Biochemist: The target is tubulin-specific chaperone A from Harpellales, or possibly one domain of it, and the binder is a 92-residue minibinder.

Target: MKKSAYCKASVLHSPQRSENMSSLRALKIKTGSLSRLIKDKTVYLNEAEEVKEKISKLIEAKADEWDIKKQREILEETLGMLPGCDKRIAIARQDLENLVGTSELEQAKSLLENTAL

Starting binder: SSSSSSSRREERKELIEEIKEDLEFLKEIIEELEDLFQSPAGRRERRTLITLLRIAFFIVRVKIQQLSNENGDDSGFDVSELQRELQKLMNN

Predicted structure:
């Protein structure tokens, strides 16, 4: 409903403080992107586990080999999605790490490390 | 002079709004991180996000300190409320 922040200052920056606002806004956006990608991978992982359970049950029940083959094909397709997920997650993680190196976040990180974590 | 004083008051108001917006960003980041705790995937990414969240909390805390250091009684704004909101988010 109206809880979306889409009309917020995604396009608005004060020049004097735009680095600080841009950094935290960019952090929020990239965190959301990374979170979505991880959730996508989790869905595939859960589906793969469900299919593995189905295969185990079909084997125990001595089901027709064709039924087992179809489930293994589904498992292979599901697992085949994971390398793409991992690649996109790695890119998004790198984007977050690059953000830290470009502005106020790097300064804050240095200060936190120097004040004895 | 009075023109300089008016410029400072506008800068103070801008800082207050920036802090409020940053607190909303922090809340959203925390919610995303909580969602990630529901999943076994992304453990390395959760650690990265927690570190980034600590950095973001530090930045907001510095901005609130800047507001306090500007001798803000003139604004009538309660810096303590912003500090309380930040601490509430940190306890999440």

What is the site like?

Structural biologist: It is mostly helical. The target's L24, L27, L34, I38, L96 and V100 offer nonpolar surface, among charged residues such as R17, K28, K41 and R93. Two binder helices lie against it. All structures and binding outcomes here are computational predictions from modeled interfaces, not measurements.

Biochemist: The starting binder is our working design. What does L15I/R54K/I55V do?

Structural biologist: It ranks about the same, so the working design stays. In helix 2, the smaller V55 trades the target's L105, K109 and L112 for V100, while binder T48 gains a hydrogen bond to target E97. I15 loosens from target R17, and K54 has no steady partner. Gains and losses may cancel.

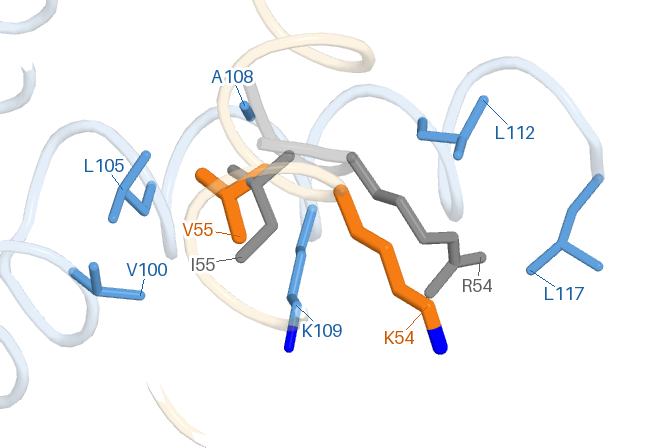
I55V and R54K near target V100, L105, K109 and L112, with old side chains gray, new ones orange and target residues blue. These views use one predicted model apiece and draw its polar contacts as dashes; the text counts only contacts that most of the models share.

Biochemist: And I29L/E32K/E45R?

Structural biologist: Predicted binding is far worse, with no reliable placement of the binder. Its E32 and E45 had formed salt bridges with target K39 and R93, so reversing both charges plausibly turns attraction into repulsion. I29L also alters a side chain that met target L27 and K28.

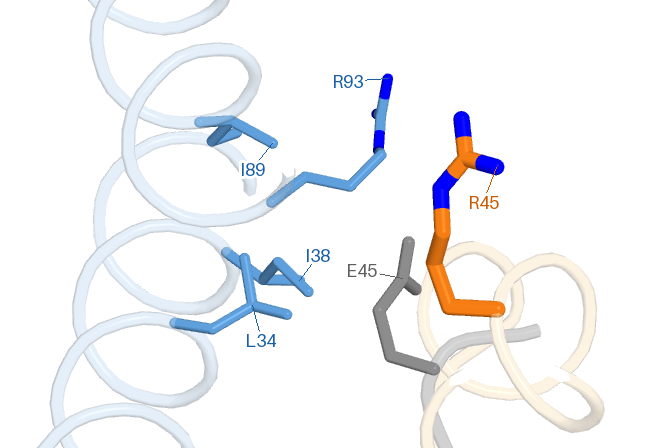
E45R beside target L34, I38, I89 and R93.

Biochemist: What about E28D/L36F/R54E?

Structural biologist: That ranks far worse, and the binding mode is uncertain. Binder E28 had paired with target K28, and L36 rested against target S35 and I38. Aspartate may be too short or phenylalanine too bulky, though I can't separate these from R54E.

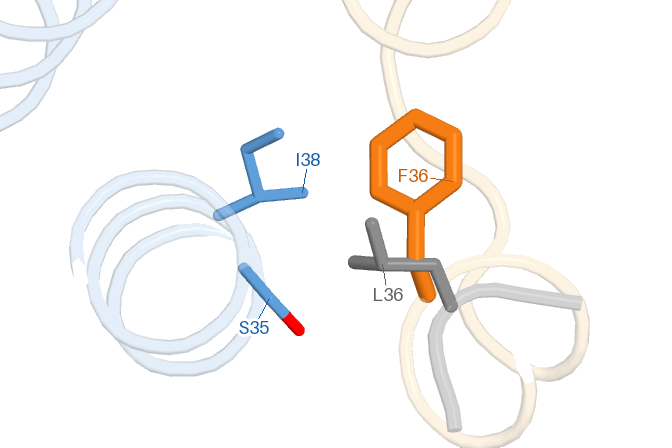
L36F with target S35 and I38.

Biochemist: How does E18Y/A56Y/I59K fare?

Structural biologist: Its rank is essentially unchanged, and it isn't kept. The binder docks differently: Y18 meets target K39 instead of M21, Y56 meets R36, and K59 pairs with D40, leaving the patch around L24 and L105. A similar rank can hide a different interface.

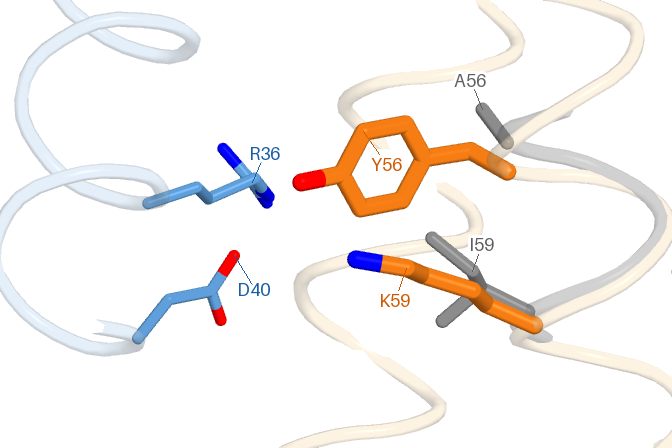
I59K and A56Y near target R36 and D40, with the old binder laid onto the new pose.

Biochemist: What happens with L15F/D22M/S75D?

Structural biologist: It is predicted to bind worse. M22 extends from target L24 to L27 and K28, F15 moves from R17 to M21, and D75 stays clear. But the binder shifts, parting its F25 from target L24, S39 from T42 and E45 from L34. Those losses may outweigh the new contacts.

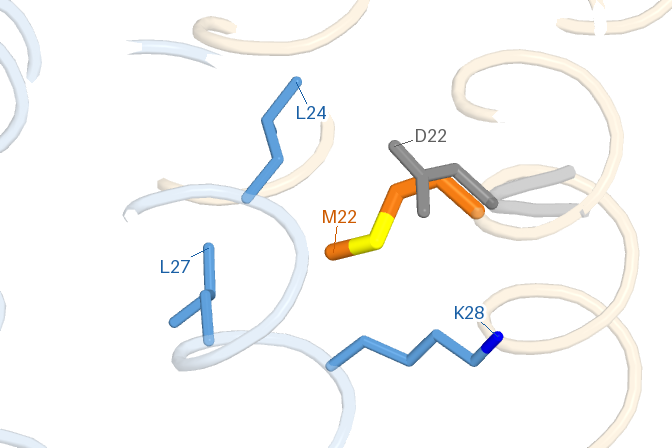
D22M with target L24, L27 and K28, the old binder superimposed on the new pose.

Biochemist: And E11W/E18S/I55D?

Structural biologist: This variant ranks far worse and has no dependable pose. Binder I55 lay against target L105, K109 and L112, where burying a charge could be costly. The mutations also replace E11, which had a backbone hydrogen bond to target R17, and E18, which touched M21.

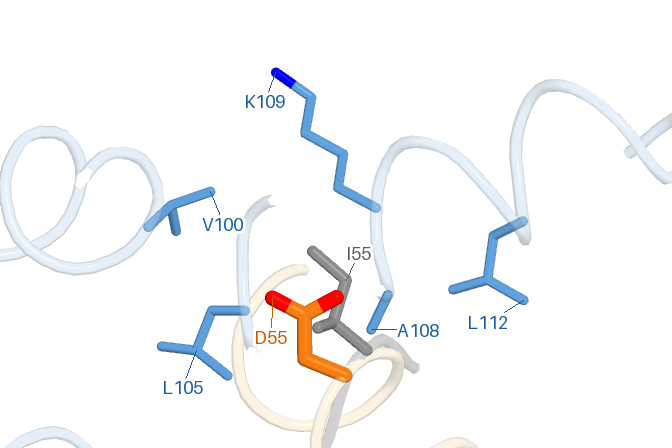
I55D near target L105, K109 and L112, with the variant laid onto the earlier pose.

Biochemist: What comes of E11Q/E32G/L36F?

Structural biologist: Far worse predicted binding, without a trustworthy docking. Glycine cannot make E32's hydrogen bond to target S35 or its salt bridge to K39, and tends to weaken helices. L36F has now appeared in two low-ranking variants, though never alone.

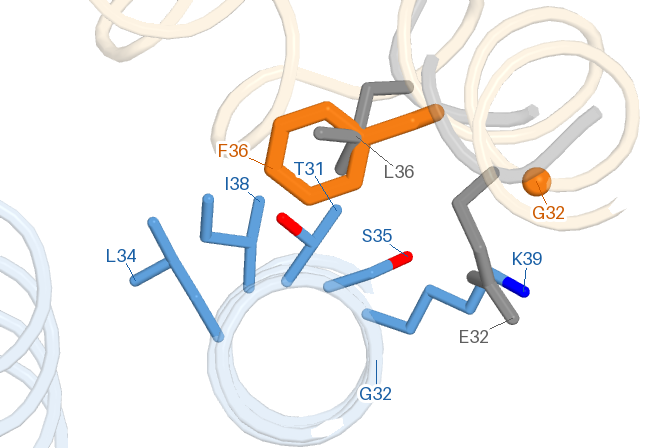
L36F and E32G near target S35, I38 and K39, the variant overlaid on the earlier pose.

Biochemist: Where does I29S/S39N/A41P land?

Structural biologist: It ranks worse, with its placement unresolved. Serine gives up the nonpolar bulk that I29 set against target L27 and K28. In the binder's loop, S39 had hydrogen-bonded to target T42, and proline could constrain the nearby backbone.

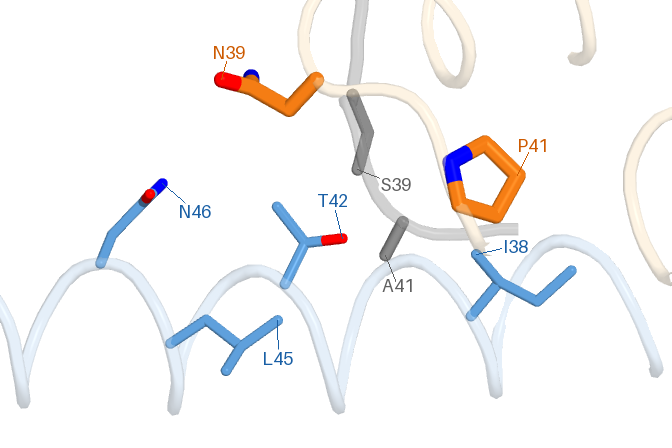
A41P and S39N beside target I38, T42 and L45.

Biochemist: And E32L/R54E/K63T?

Structural biologist: The prediction is for worse binding, again with no clear pose. Leucine cannot keep E32's polar bonds to target S35 and K39. Binder R54 and K63 had only grazed the target, and the contacts don't settle which mutation matters.

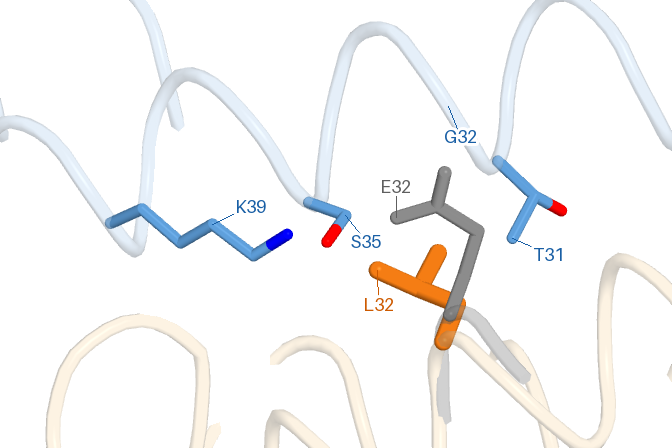
E32L near target S35 and K39, with the variant placed on the earlier pose.

Biochemist: What does D22M/F58P/I59L give?

Structural biologist: It ranks far worse, and the model cannot place it convincingly. Proline is my suspect: it can disrupt helix 2, and it removes the ring that covered target A108, L111 and L112. Binder positions 22 and 59, both touching target L24, change too.

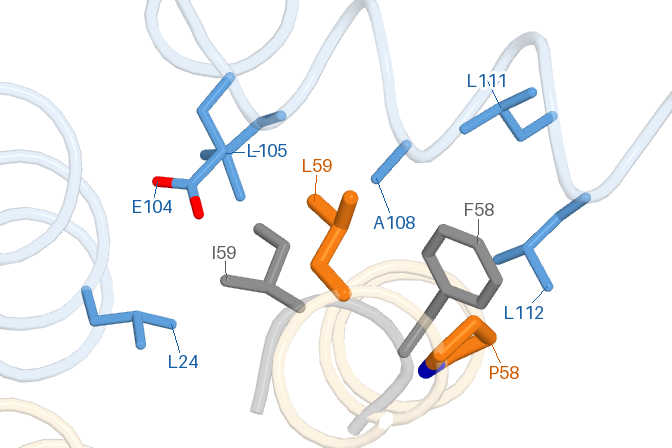
I59L and F58P near target L24, A108, L111 and L112, the variant set on the earlier pose.

Biochemist: How about E32L/G42F/I59L?

Structural biologist: It is predicted to bind far better and becomes the working design. In the binder's loop, G42 only brushed target I38, whereas F42 lies against I38, K41 and L45. L32 keeps contact with target S35, and L59 with L24. The pose shifts, pairing binder D22 with target K28 and bringing F25 onto T31, although S39 loses its hydrogen bond.

Covering nonpolar surface with the new ring is an attractive explanation, but it isn't isolated. Both E32L and I59L appeared earlier in variants that ranked worse, so accompanying mutations matter.

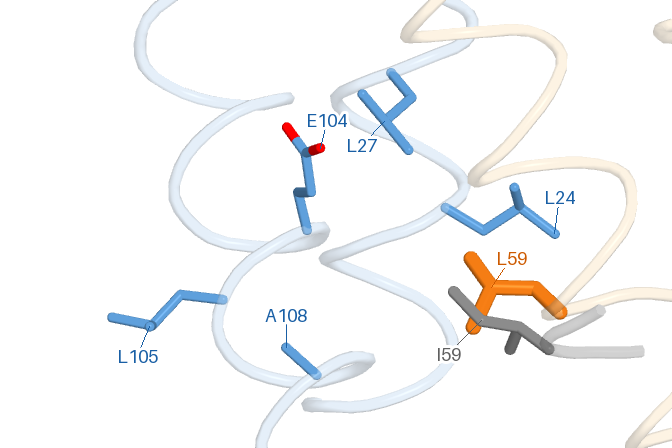
I59L with target L24, L27, E104, L105 and A108.

Biochemist: From there, what does L52V/Q66D/N71V do?

Structural biologist: It ranks better, and all three mutations carry forward. D66 forms a salt bridge with target R17, where glutamine had no lasting contact. V52 keeps target L27 and L96 but releases T31 and V100, while binder L49 gains L34 and I55 gains V100. The smaller valine may let its neighbors settle closer. V71 has no steady target partner.

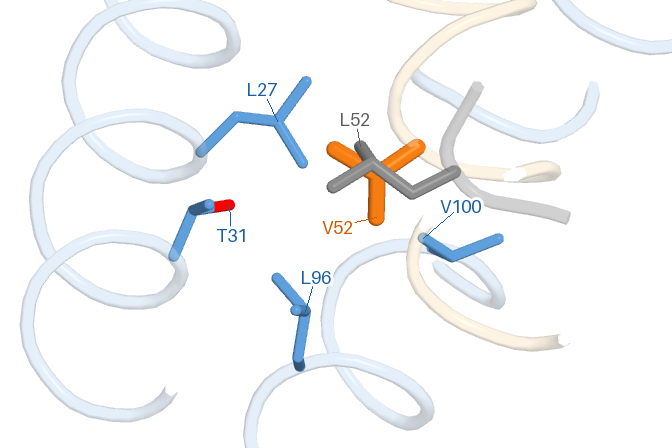
L52V among target L27, T31, L96 and V100.

Biochemist: And F25Y/F42E/T48V?

Structural biologist: Predicted binding gets worse, and the binder shifts. Y25 loses target L27 and T31. E42 pairs with target K41 but abandons I38 and L45 and sits near the like-charged D86. V48 lacks the hydroxyl that bonded to target E97. Each could contribute.

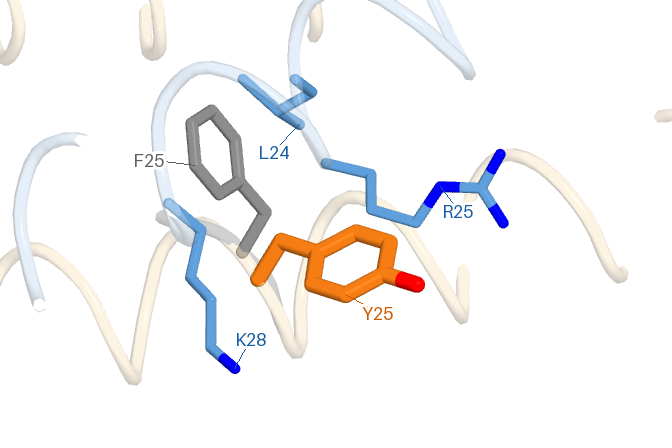
F25Y beside target L24, R25 and K28, with the old binder laid onto the new pose.

Biochemist: What about L15F/V62P/K63L?

Structural biologist: It ranks level with the working design, which stays. F15 reaches target R17 and M21, L63 spreads from M21 to R17 and N20, and P62 skims N20. Meanwhile binder F25 loses target L24, V52 loses L27, and D66 no longer rests against R17, perhaps offsetting the gains.

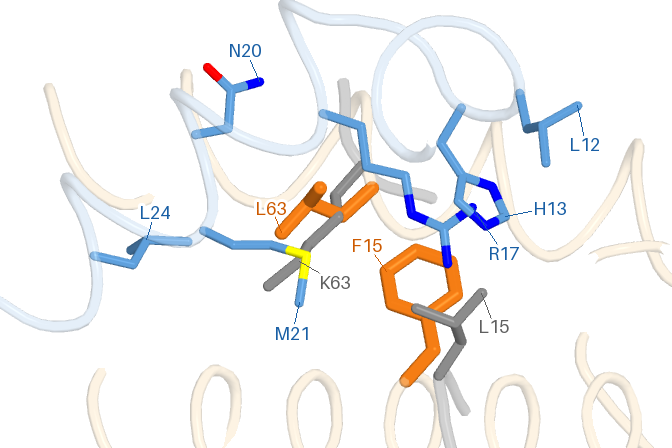
K63L and L15F near target R17, N20 and M21.

Biochemist: How does R12L/L15F/A41E compare?

Structural biologist: Predicted binding hardly changes, so it isn't adopted. Binder L12 and F15 both reach the target's L12, and F15 also meets R17. Binder E41 pairs with target K41 and touches L45, but approaches D86, where repulsion may offset the salt bridge. More contacts need not mean a better rank.

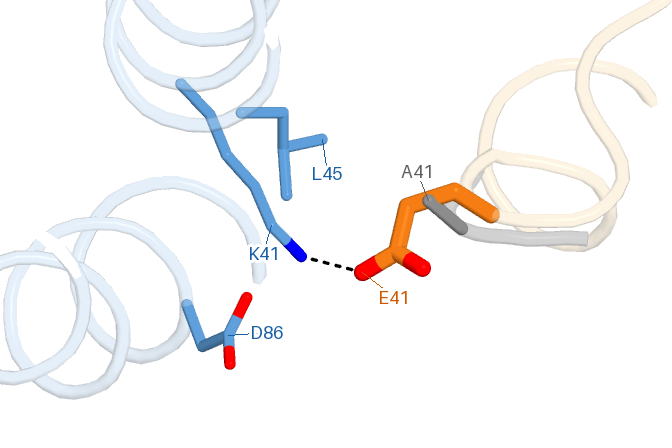
A41E with target K41, L45 and D86.

Biochemist: And F42K/R44Q/E45D?

Structural biologist: That one ranks far worse. K42 pairs with target D86 but gives up the ring's contacts with I38, K41 and L45. The shorter D45 keeps its salt bridge to target R93 yet loses L34, I38 and I89. Q44 removes a like-charge encounter with R93. The charges look well matched, so lost nonpolar contact is the likelier cause.

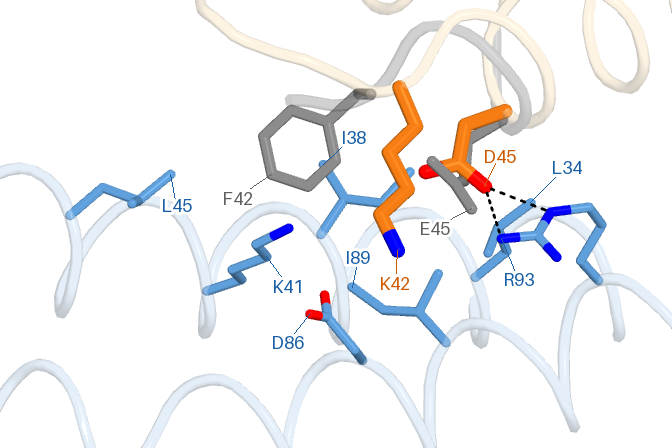
E45D and F42K near target L34, I38, K41, D86 and R93.

Biochemist: What happens with F25E/V52L/D66Q?

Structural biologist: It is predicted to bind far worse, in a shifted pose. E25 pairs with target K28 but loses L27 and T31, and binder D22 loses its own bridge to K28. L52 regains target V100, while Q66 lets go of R17. Since this also undoes two mutations from an improved variant, F25E cannot be assigned all the blame.

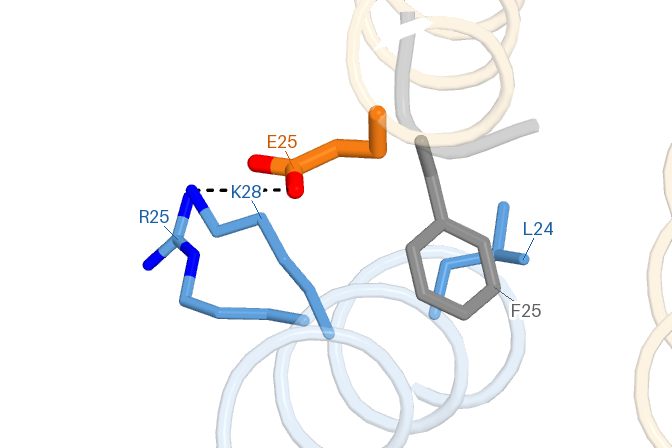
F25E with target L24, R25 and K28, the old binder overlaid on the new pose.

Biochemist: And D66S/L67F/E70L?

Structural biologist: The rank stays about the same, and the working design is unchanged. S66 loses the salt bridge and only grazes target L12 and R17, while F67 and L70 make no lasting target contact. That suggests the bridge is dispensable, and cautions against crediting Q66D for the earlier gain.

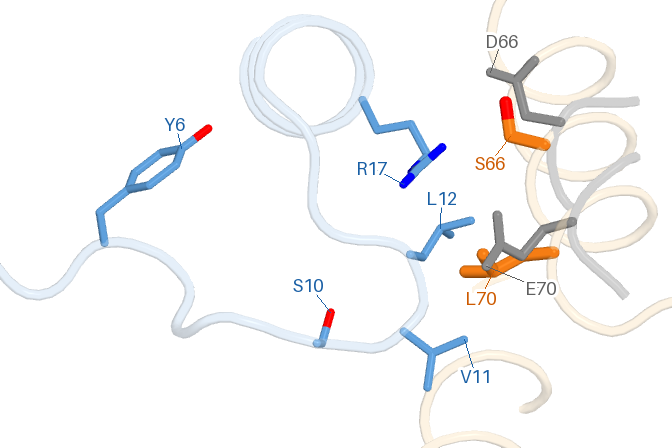
D66S and E70L near target V11, L12 and R17.

Biochemist: What does L15M/A41V/L49M do?

Structural biologist: It is predicted to bind about equally well and isn't kept. M49 trades target L34 for T31, and M15 stays out of contact. V41 gains target L45 as binder F42 loses it, while L32 leaves S35 and I55 leaves V100. These nonpolar swaps seem mainly to redistribute contacts.

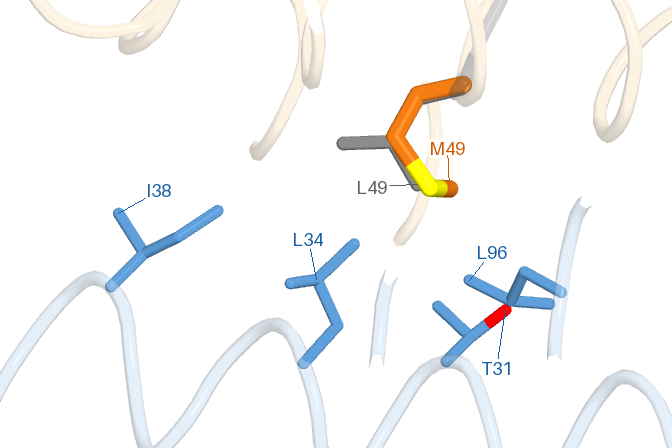
L49M among target T31, L34, I38 and L96.

Biochemist: Which design is best overall?

Structural biologist: The one carrying E32L/G42F/L52V/I59L/Q66D/N71V. It ranks far better than the start, with a confidently modeled interface.

Final binder: SSSSSSSRREERKELIEEIKEDLEFLKEIIELLEDLFQSPAFRRERRTLITVLRIAFFLVRVKIQDLSNEVGDDSGFDVSELQRELQKLMNN

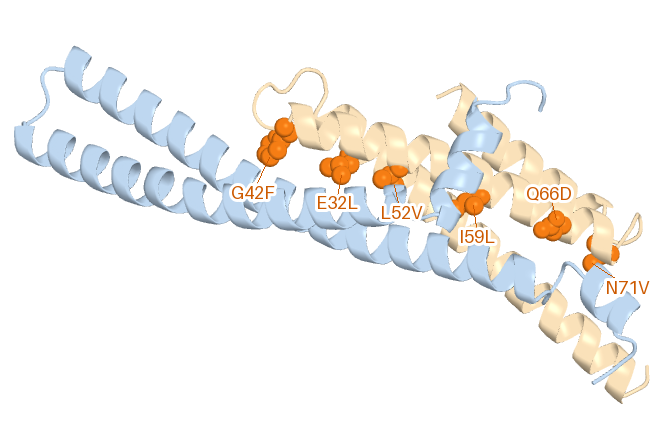
The final complex, with the target pale blue, the binder pale orange and side chains that differ from the start as orange spheres.

Biochemist: So what does this target want from a binder?

Structural biologist: The predictions favor nonpolar coverage along its helices, with the caveat that no mutation appears alone. That means phenylalanine at binder position 25 against target L24, L27, K28 and T31, and at 42 against I38, K41 and L45. Aliphatic side chains at binder positions 32, 36, 49, 52, 55 and 59, together with F58, fill out the surface.

Among polar binder residues, they favor E45, long enough to touch target L34, I38 and I89 while pairing with R93, along with T48 bonding to E97 and D22 pairing with K28. Binder positions 15 and 66 look more tolerant.

They disfavor variants with a charge at binder position 25, 42 or 55, a shortened or positive side chain at 45, phenylalanine at 36 or proline at 58. Above all, they argue against giving up nonpolar contact to gain a salt bridge.